# Minibinder substitutions against a MerR family regulator

The target was a MerR family transcriptional regulator from Burkholderiales.

Target sequence: MSVQITETIWLNNDEVCSLQHVAAVSGLSEADVMDLVETGVLAPVSGESTSSMFYTECIVVARKARRLRDDFELNADGVALVLNLLRRVDALESELLGLRPKHSSRPPLK

Starting binder sequence: SNLAEAARRNRPKPIIGIMTFKADPDASDKDVDKFVDDVINVYKKYLKVVKIDVGKKPGRIEMDGKQEMSDDTADKILADVEKVVAAAN

Predicted complex (target, then binder):
């Protein structure tokens, strides 16, 4: 088999990065990244949609968004729906781990 | 600031590794899976891996870990990954 590594990226989640950097590393335009902010998929550090600062974890989400758009030909609403569902799956899986013979860490109804 | 600390507490402090690769269009799924498994095992040798996400088109391996990446550790991972690539070819 012929295999070639094309890209390797290491990120530290303690870092904050610009909109331009998120776009460049994710392979999205800046407008595409702002669409993800508008749909609630990404949240900037300050909470304002015009902020240029994001946690580096947003790059992972932005790259997922690009793949969904390209691989499944989803529009922006379709991408947001899938990413929202994936986020809910992750939350439910975390909740299930908390239900094992350890106590739950979330007091949501009180 | 409260917002920055709340966001930091809600997310673990992982190292995020993203690797993309291309394999021959004729490569079998089994050969690609073996390559991916071998790379994942390299990550597990050096890092406390929390989560692995593997994708199609392009081939990719995304890893969340709990340890900060040092240059020394990154160099060792790269060297072992190059051996995995050589063995796959």
């Amino acid at each position: 088999m012929s295999v070639q590594i094309t890209e390797t990226i290491w990120l530290n989640n303690d870092e904050v990065c610009s909109l331009q950097h998120v776009a460049a590393v994710s392979g999205l335009s800046e407008a595409d990244v702002m669409d993800l902010v508008e749909t609630g998929v990404l949240a900037p550090v300050s909470g304002e949609s015009t902020s240029s600062m994001f946690y580096t974890e947003c790059i992972v989400v932005a790259r997922k968004a690009r793949r969904l758009r390209d691989d499944f030909e989803l529009n922006a609403d379709g991408v947001a729906l899938v990413l929202n569902l994936l986020r809910r799956v992750d939350a439910l899986e975390s909740e299930l781990l908390g239900l094992r013979p350890k106590h739950s860490s979330r007091p949501p109804l009180k | 600031s409260n917002l920055a600390e709340a966001a930091r507490r809600n997310r673990p402090k992982p190292i995020i590794g993203i690797m993309t690769f291309k394999a021959d269009p004729d490569a079998s799924d089994k050969d690609v899976d073996k390559f991916v498994d071998d790379v994942i095992n390299v990550y597990k040798k050096y890092l406390k891996v929390v989560k692995i996400d593997v994708g199609k088109k392009p081939g990719r391996i995304e890893m969340d870990g709990k340890q900060e990446m040092s240059d020394d550790t990154a160099d060792k991972i790269l060297a072992d990954v190059e051996k995995v690539v050589a063995a796959a070819n």

All structures and outcomes here were computed, and none was measured experimentally.

## The target's N-terminus and a binder loop

Round 1: Phe21His + Asp24Tyr in the binder greatly weakened predicted binding relative to the starting design, which remained the reference. Binder Phe21 had rested against target Val3, while binder Asp24 had hydrogen-bonded to the backbone of target Ser2. The variant could not be placed reliably on the target, so its contacts were unknown. A more polar ring at 21 or a bulkier residue at 24 could have been responsible.

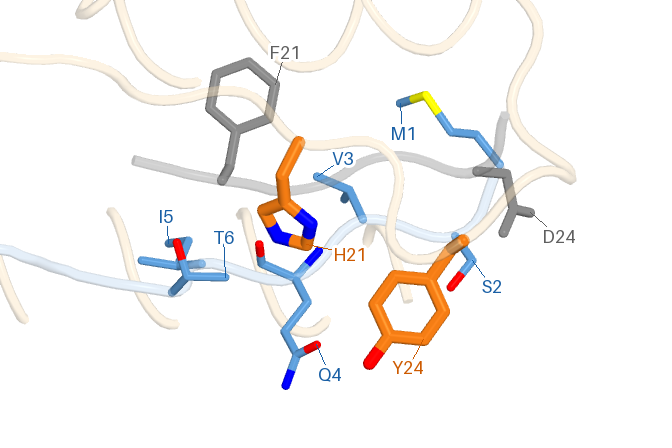
Phe21His + Asp24Tyr laid onto the earlier pose near target Met1 through Thr6, with old side chains gray, new ones orange and target residues blue. Each close-up shows one of several predicted models, with close polar atoms joined by dashes; some don't hold up in repeat predictions, and the text doesn't count them.

Round 2: Versus the reference, the Val49Lys variant was predicted to be the stronger binder, and it became the new reference. Neither residue at this loop position touched the target consistently. Elsewhere, binder Ile16 and Ile18 gained packing against target Ile59 and Val25, respectively, and binder Lys51 no longer sat near the like charge of target Lys64, although some other packing was lost. Any benefit was probably indirect.

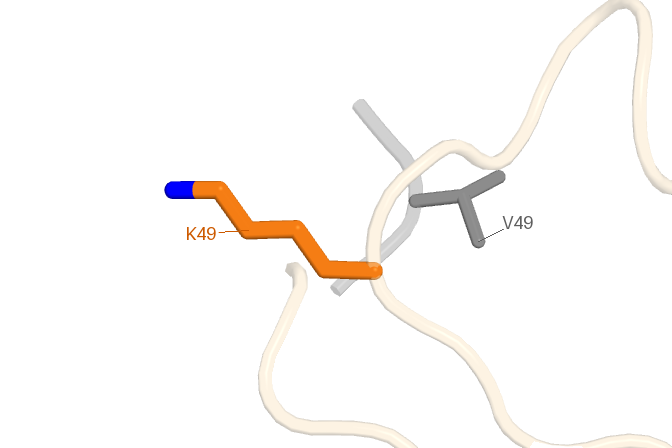
Val49Lys, with no target residue close enough to be drawn.

## Around target Trp10 and Ile5

Round 3: With Lys13His + Gln67Phe, the binder was predicted to bind far more readily. Binder Lys13 had leaned on target Asn13, whereas histidine only grazed target Asn12. On the binder's third strand, Gln67 had lacked a steady partner, but phenylalanine packed against target Trp10. Binder Pro14 also gained a backbone hydrogen bond with target Asn13. Covering the indole and extending the strand pairing were both plausible benefits, though neither substitution was tested alone. Both were carried into the reference.

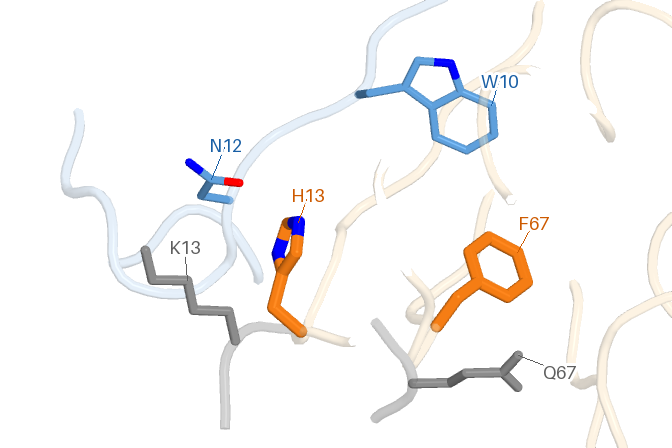
Lys13His + Gln67Phe near target Trp10 and Asn12, with the old binder laid onto the new pose.

Round 4: My read on Glu82Lys was no real difference in predicted affinity, and it was not kept. Both residues, on the binder's third helix, merely brushed target Ile5, suggesting that charge mattered little there.

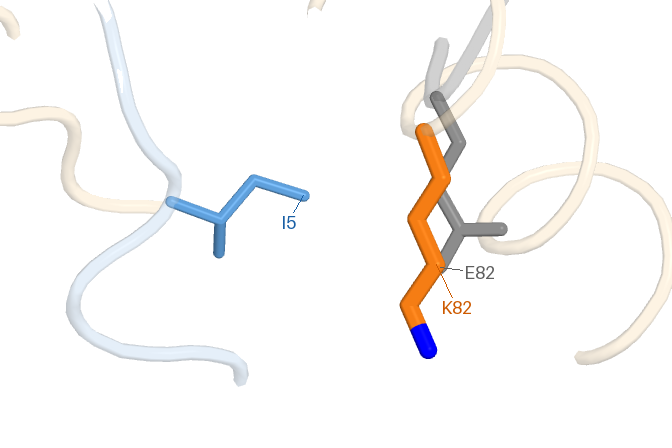
Glu82Lys beside target Ile5.

Round 5: As for Phe21Tyr + Asp24Ser, the variant was modelled to bind much more loosely and was dropped. Binder Phe21 had lain across target Val3, Gln4 and Ile5, while tyrosine retained only Ile5. Binder Ser24 preserved the backbone hydrogen bond to target Ser2. A hydroxyl may have been unwelcome in the nonpolar patch around position 21, but a cost from losing Asp24 could not be excluded.

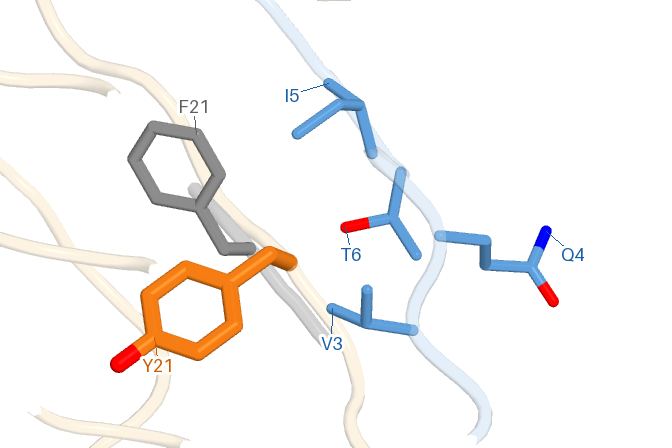
Phe21Tyr beside target Val3, Gln4, Ile5 and Thr6.

## The target's arginine-rich helix

Round 6: Glu62Arg + Lys66Ala in the binder sharply weakened predicted binding, so the reference stood. Binder Glu62 had formed salt bridges with target Arg63, Arg66 and Arg67; arginine instead brought a positive charge up against target Arg67. Binder Lys66 had paired with target Glu57, which alanine could touch but not neutralize. Lost charge complementarity was the likely cause, with each substitution's share unresolved.

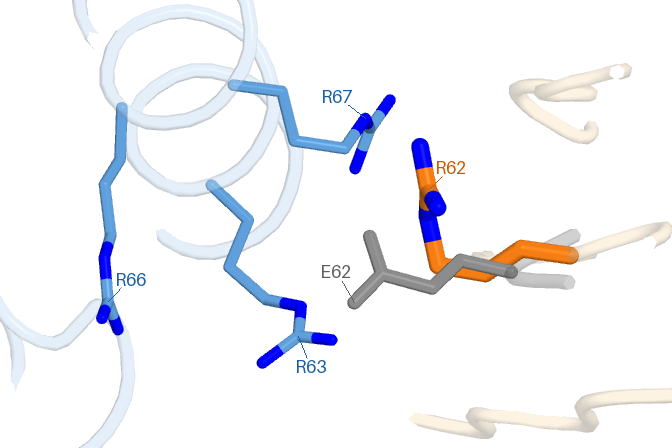
Glu62Arg beside target Arg63, Arg66 and Arg67.

## Along the target's strand

Round 7: Against the reference, Thr20Trp + Phe21Gly was predicted to be by far the weaker binder and was discarded. Binder Thr20 had made backbone hydrogen bonds with target Thr6 and Glu7, whereas tryptophan only skimmed target Gln4. Glycine kept none of binder Phe21's packing, and the pose shifted. Threonine favors strands and glycine makes them flexible, so the pair may have disrupted both the strand pairing and its nonpolar cover.

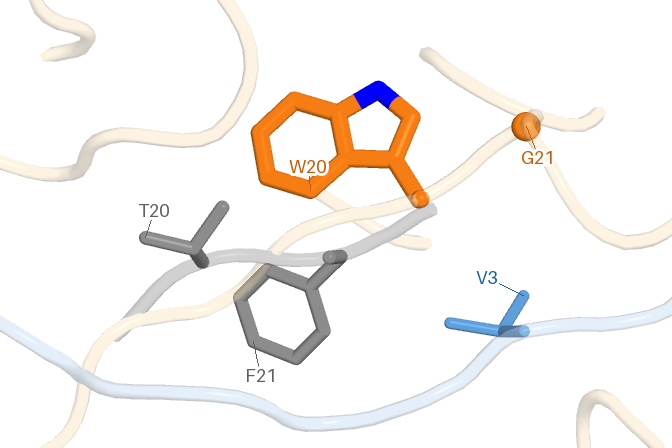
Thr20Trp + Phe21Gly near target Val3, with the old binder laid onto the new pose.

Round 8: Carrying Phe67Leu, the binder was expected to bind about as before, and Phe67 stayed. Leucine made only glancing contact with target Trp10, where phenylalanine had packed. Close aromatic contact therefore seemed dispensable, a caution against crediting the gain in round 3 to that ring alone.

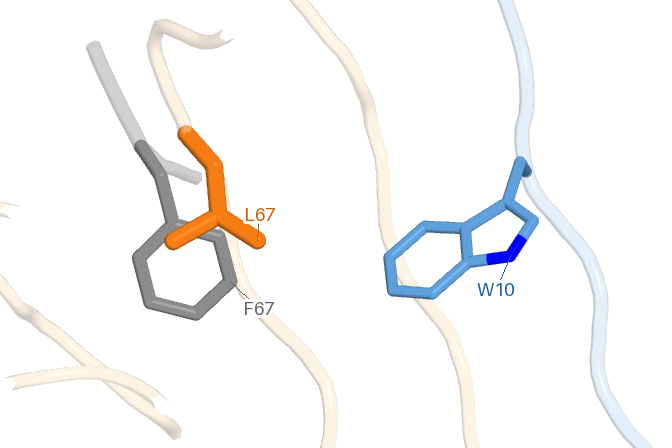
Phe67Leu beside target Trp10.

Round 9: I read Met19Lys as a large loss in predicted affinity, and it was rejected. Binder Met19, on the first strand, had nestled against target Thr8 and Trp10. No dependable pose emerged for the lysine variant. Burying a charge in this largely nonpolar site probably disturbed the interface or the binder's own fold.

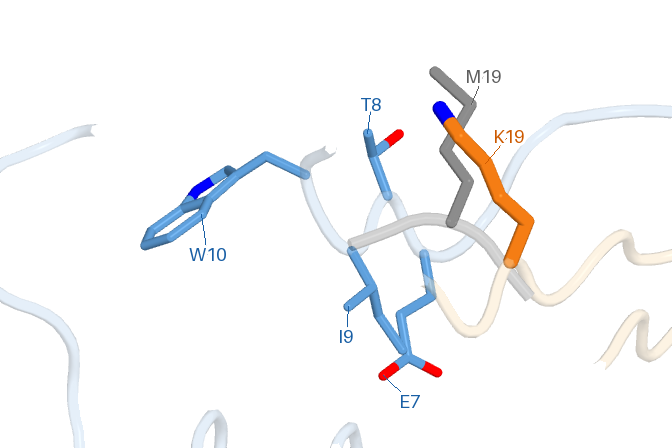
Met19Lys near target Glu7, Thr8, Ile9 and Trp10.

Round 10: Regarding Lys22Ala + Ala23Val, computed binding was much like that of the reference, which was retained. Binder Ala22 kept lysine's backbone hydrogen bond to target Gln4, an interaction that does not involve the side chain. Binder Ala23 had lightly touched target Ser2 and Val3; valine packed against target Met1 and Val3 without evident benefit.

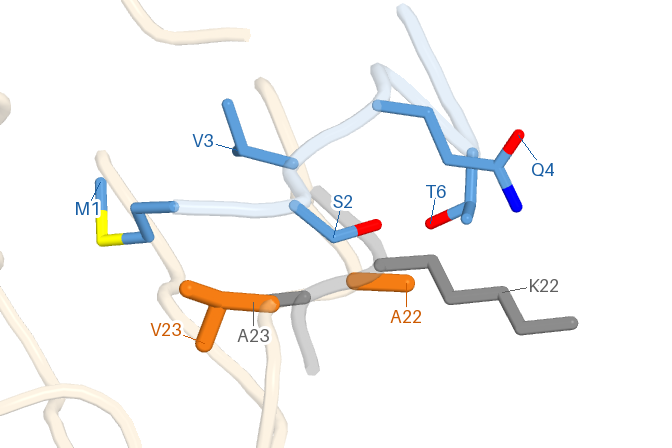
Lys22Ala + Ala23Val near target Met1, Ser2, Val3, Gln4 and Thr6.

Round 11: Lys22Thr + Val81Ile in the binder left predicted binding essentially as it was, and neither was kept. Binder Thr22 maintained the backbone bond to target Gln4 and added contact with target Thr6. On the binder's third helix, Ile81 only grazed target Ile5, as valine had, so the extra carbon apparently filled no useful space.

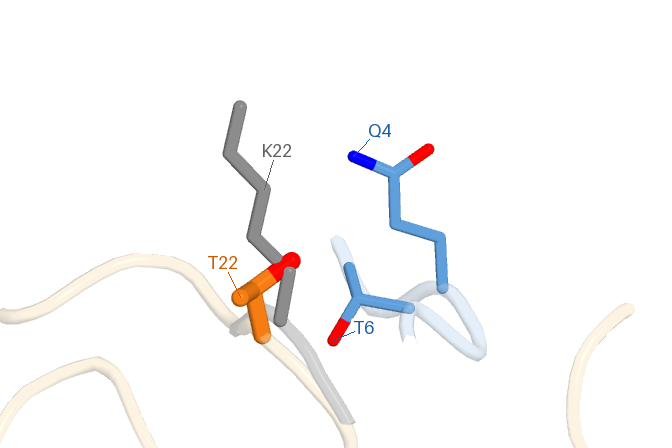
Lys22Thr beside target Gln4 and Thr6.

## The flanks of the paired strands

Round 12: Versus the reference, Lys66Ile + Val81Ala was predicted to be about as good a binder and was not adopted. Binder Ile66 traded the salt bridge to target Glu57 for packing against Glu57 and Val60, while binder Ala81 lost the faint contact with target Ile5. That salt bridge thus seemed replaceable, making Glu62Arg the likelier source of the loss in round 6.

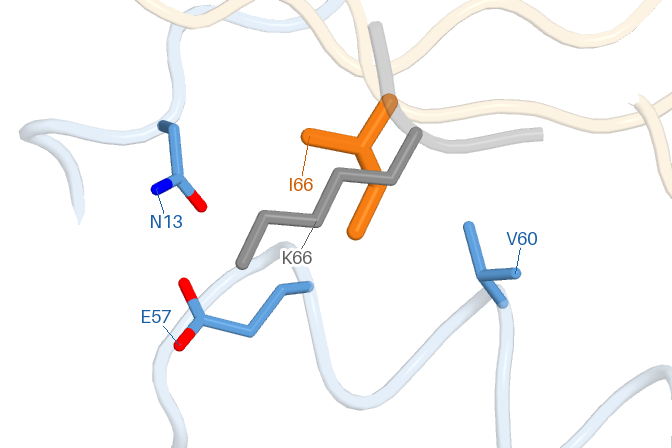
Lys66Ile near target Asn13, Glu57 and Val60.

Round 13: With Ile15Leu + Ala23Val, the binder was modelled to bind much as before, leaving the reference unchanged. Binder Leu15 kept isoleucine's contact with target Trp10 and also reached target Leu11. Binder Val23 again met target Met1 and Val3. Losses elsewhere, including binder Met69 against target Trp10, may have offset these additions.

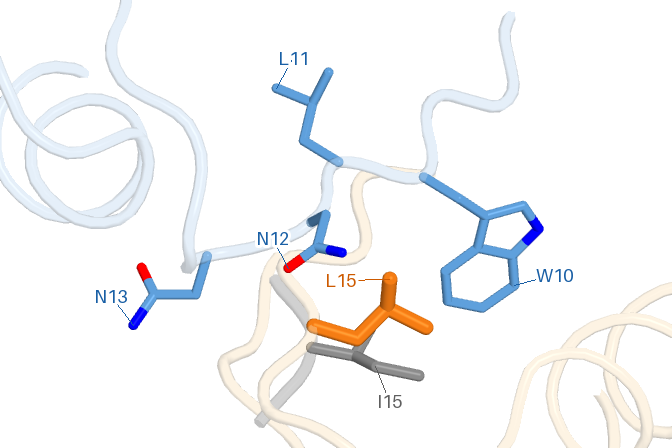
Ile15Leu near target Trp10, Leu11, Asn12 and Asn13.

Round 14: My reading of Leu78Asn was a steep fall in predicted affinity, so leucine stayed. From the binder's third helix, Leu78 had pressed against target Thr8, whereas asparagine made no lasting target contact. Binder Pro14 also lost its backbone bond with target Asn13. A polar residue probably undermined the hydrophobic support that this helix gave the paired strands.

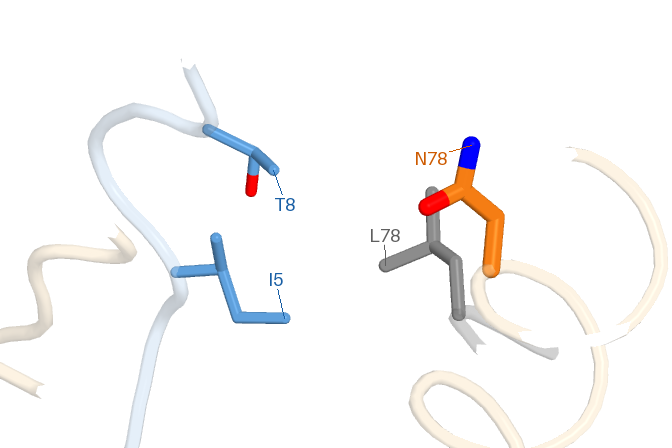
Leu78Asn near target Ile5 and Thr8.

Round 15: As for Lys22His + Asp64Ser, the variant was predicted to bind far more loosely and was set aside. Binder His22 retained the backbone bond to target Gln4. Binder Asp64 had formed salt bridges with target Arg63 and Arg67, but serine merely brushed target Val60. Given the earlier tolerance at position 22, the lost negative charge was the more plausible cause, although it was not isolated.

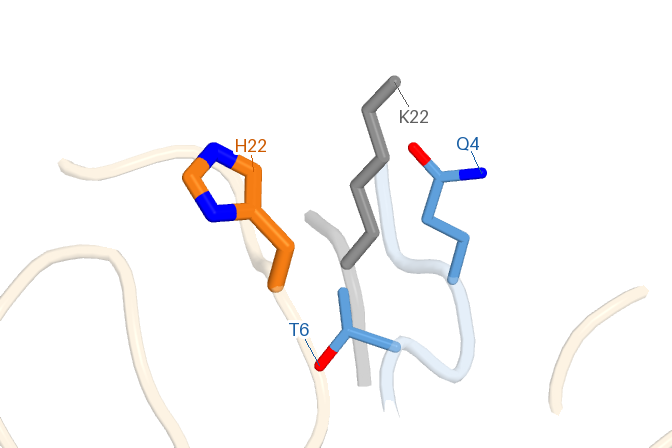
Lys22His beside target Gln4 and Thr6.

Round 16: Lys22Thr alone in the binder left predicted binding about the same and was not carried forward. The backbone bond to target Gln4 persisted, and threonine again added packing against target Thr6. This position appeared to contribute mainly through its backbone.

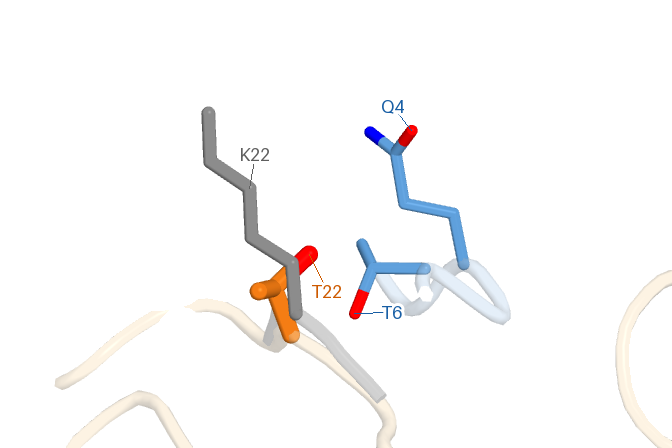
Lys22Thr near target Gln4 and Thr6.

## The whole interface

The best design was the round 3 variant, carrying Lys13His + Val49Lys + Gln67Phe, and its predicted binding was far better than that of the start.

Final binder sequence: SNLAEAARRNRPHPIIGIMTFKADPDASDKDVDKFVDDVINVYKKYLKKVKIDVGKKPGRIEMDGKFEMSDDTADKILADVEKVVAAAN

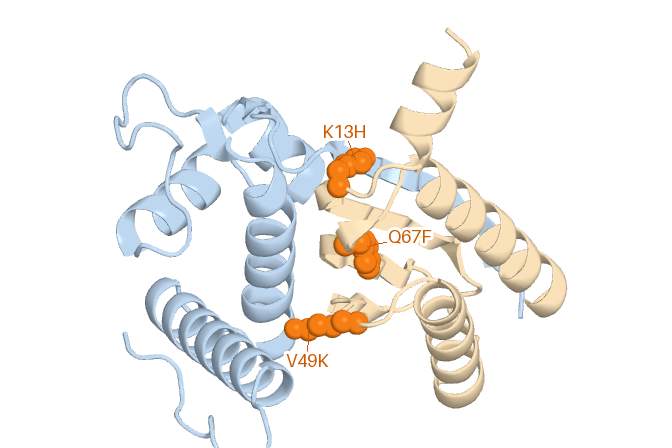
The final complex, with the target pale blue, the binder pale orange and the side chains from Lys13His + Val49Lys + Gln67Phe as orange spheres.

The predictions favored a binder whose backbone, from Pro14 to Asp24, paired with target Ser2 through Asn13. They favored nonpolar side chains around that pairing: binder Met19 against target Thr8 and Trp10, binder Leu78 against target Thr8, and probably binder Phe21 over target Val3 and Ile5. Acidic residues at binder positions 62 and 64 appeared to suit the target's arginines. Binder Lys49 helped without steady contact, and His13 with Phe67 helped as a pair, though leucine also served at 67.

The predictions disfavored lysine at binder position 19, asparagine at 78, and every pair of substitutions that removed Phe21 or either of those acidic residues. Binder positions 15, 22, 23, 66, 81 and 82 tolerated at least some change, but added packing among them brought no predicted gain.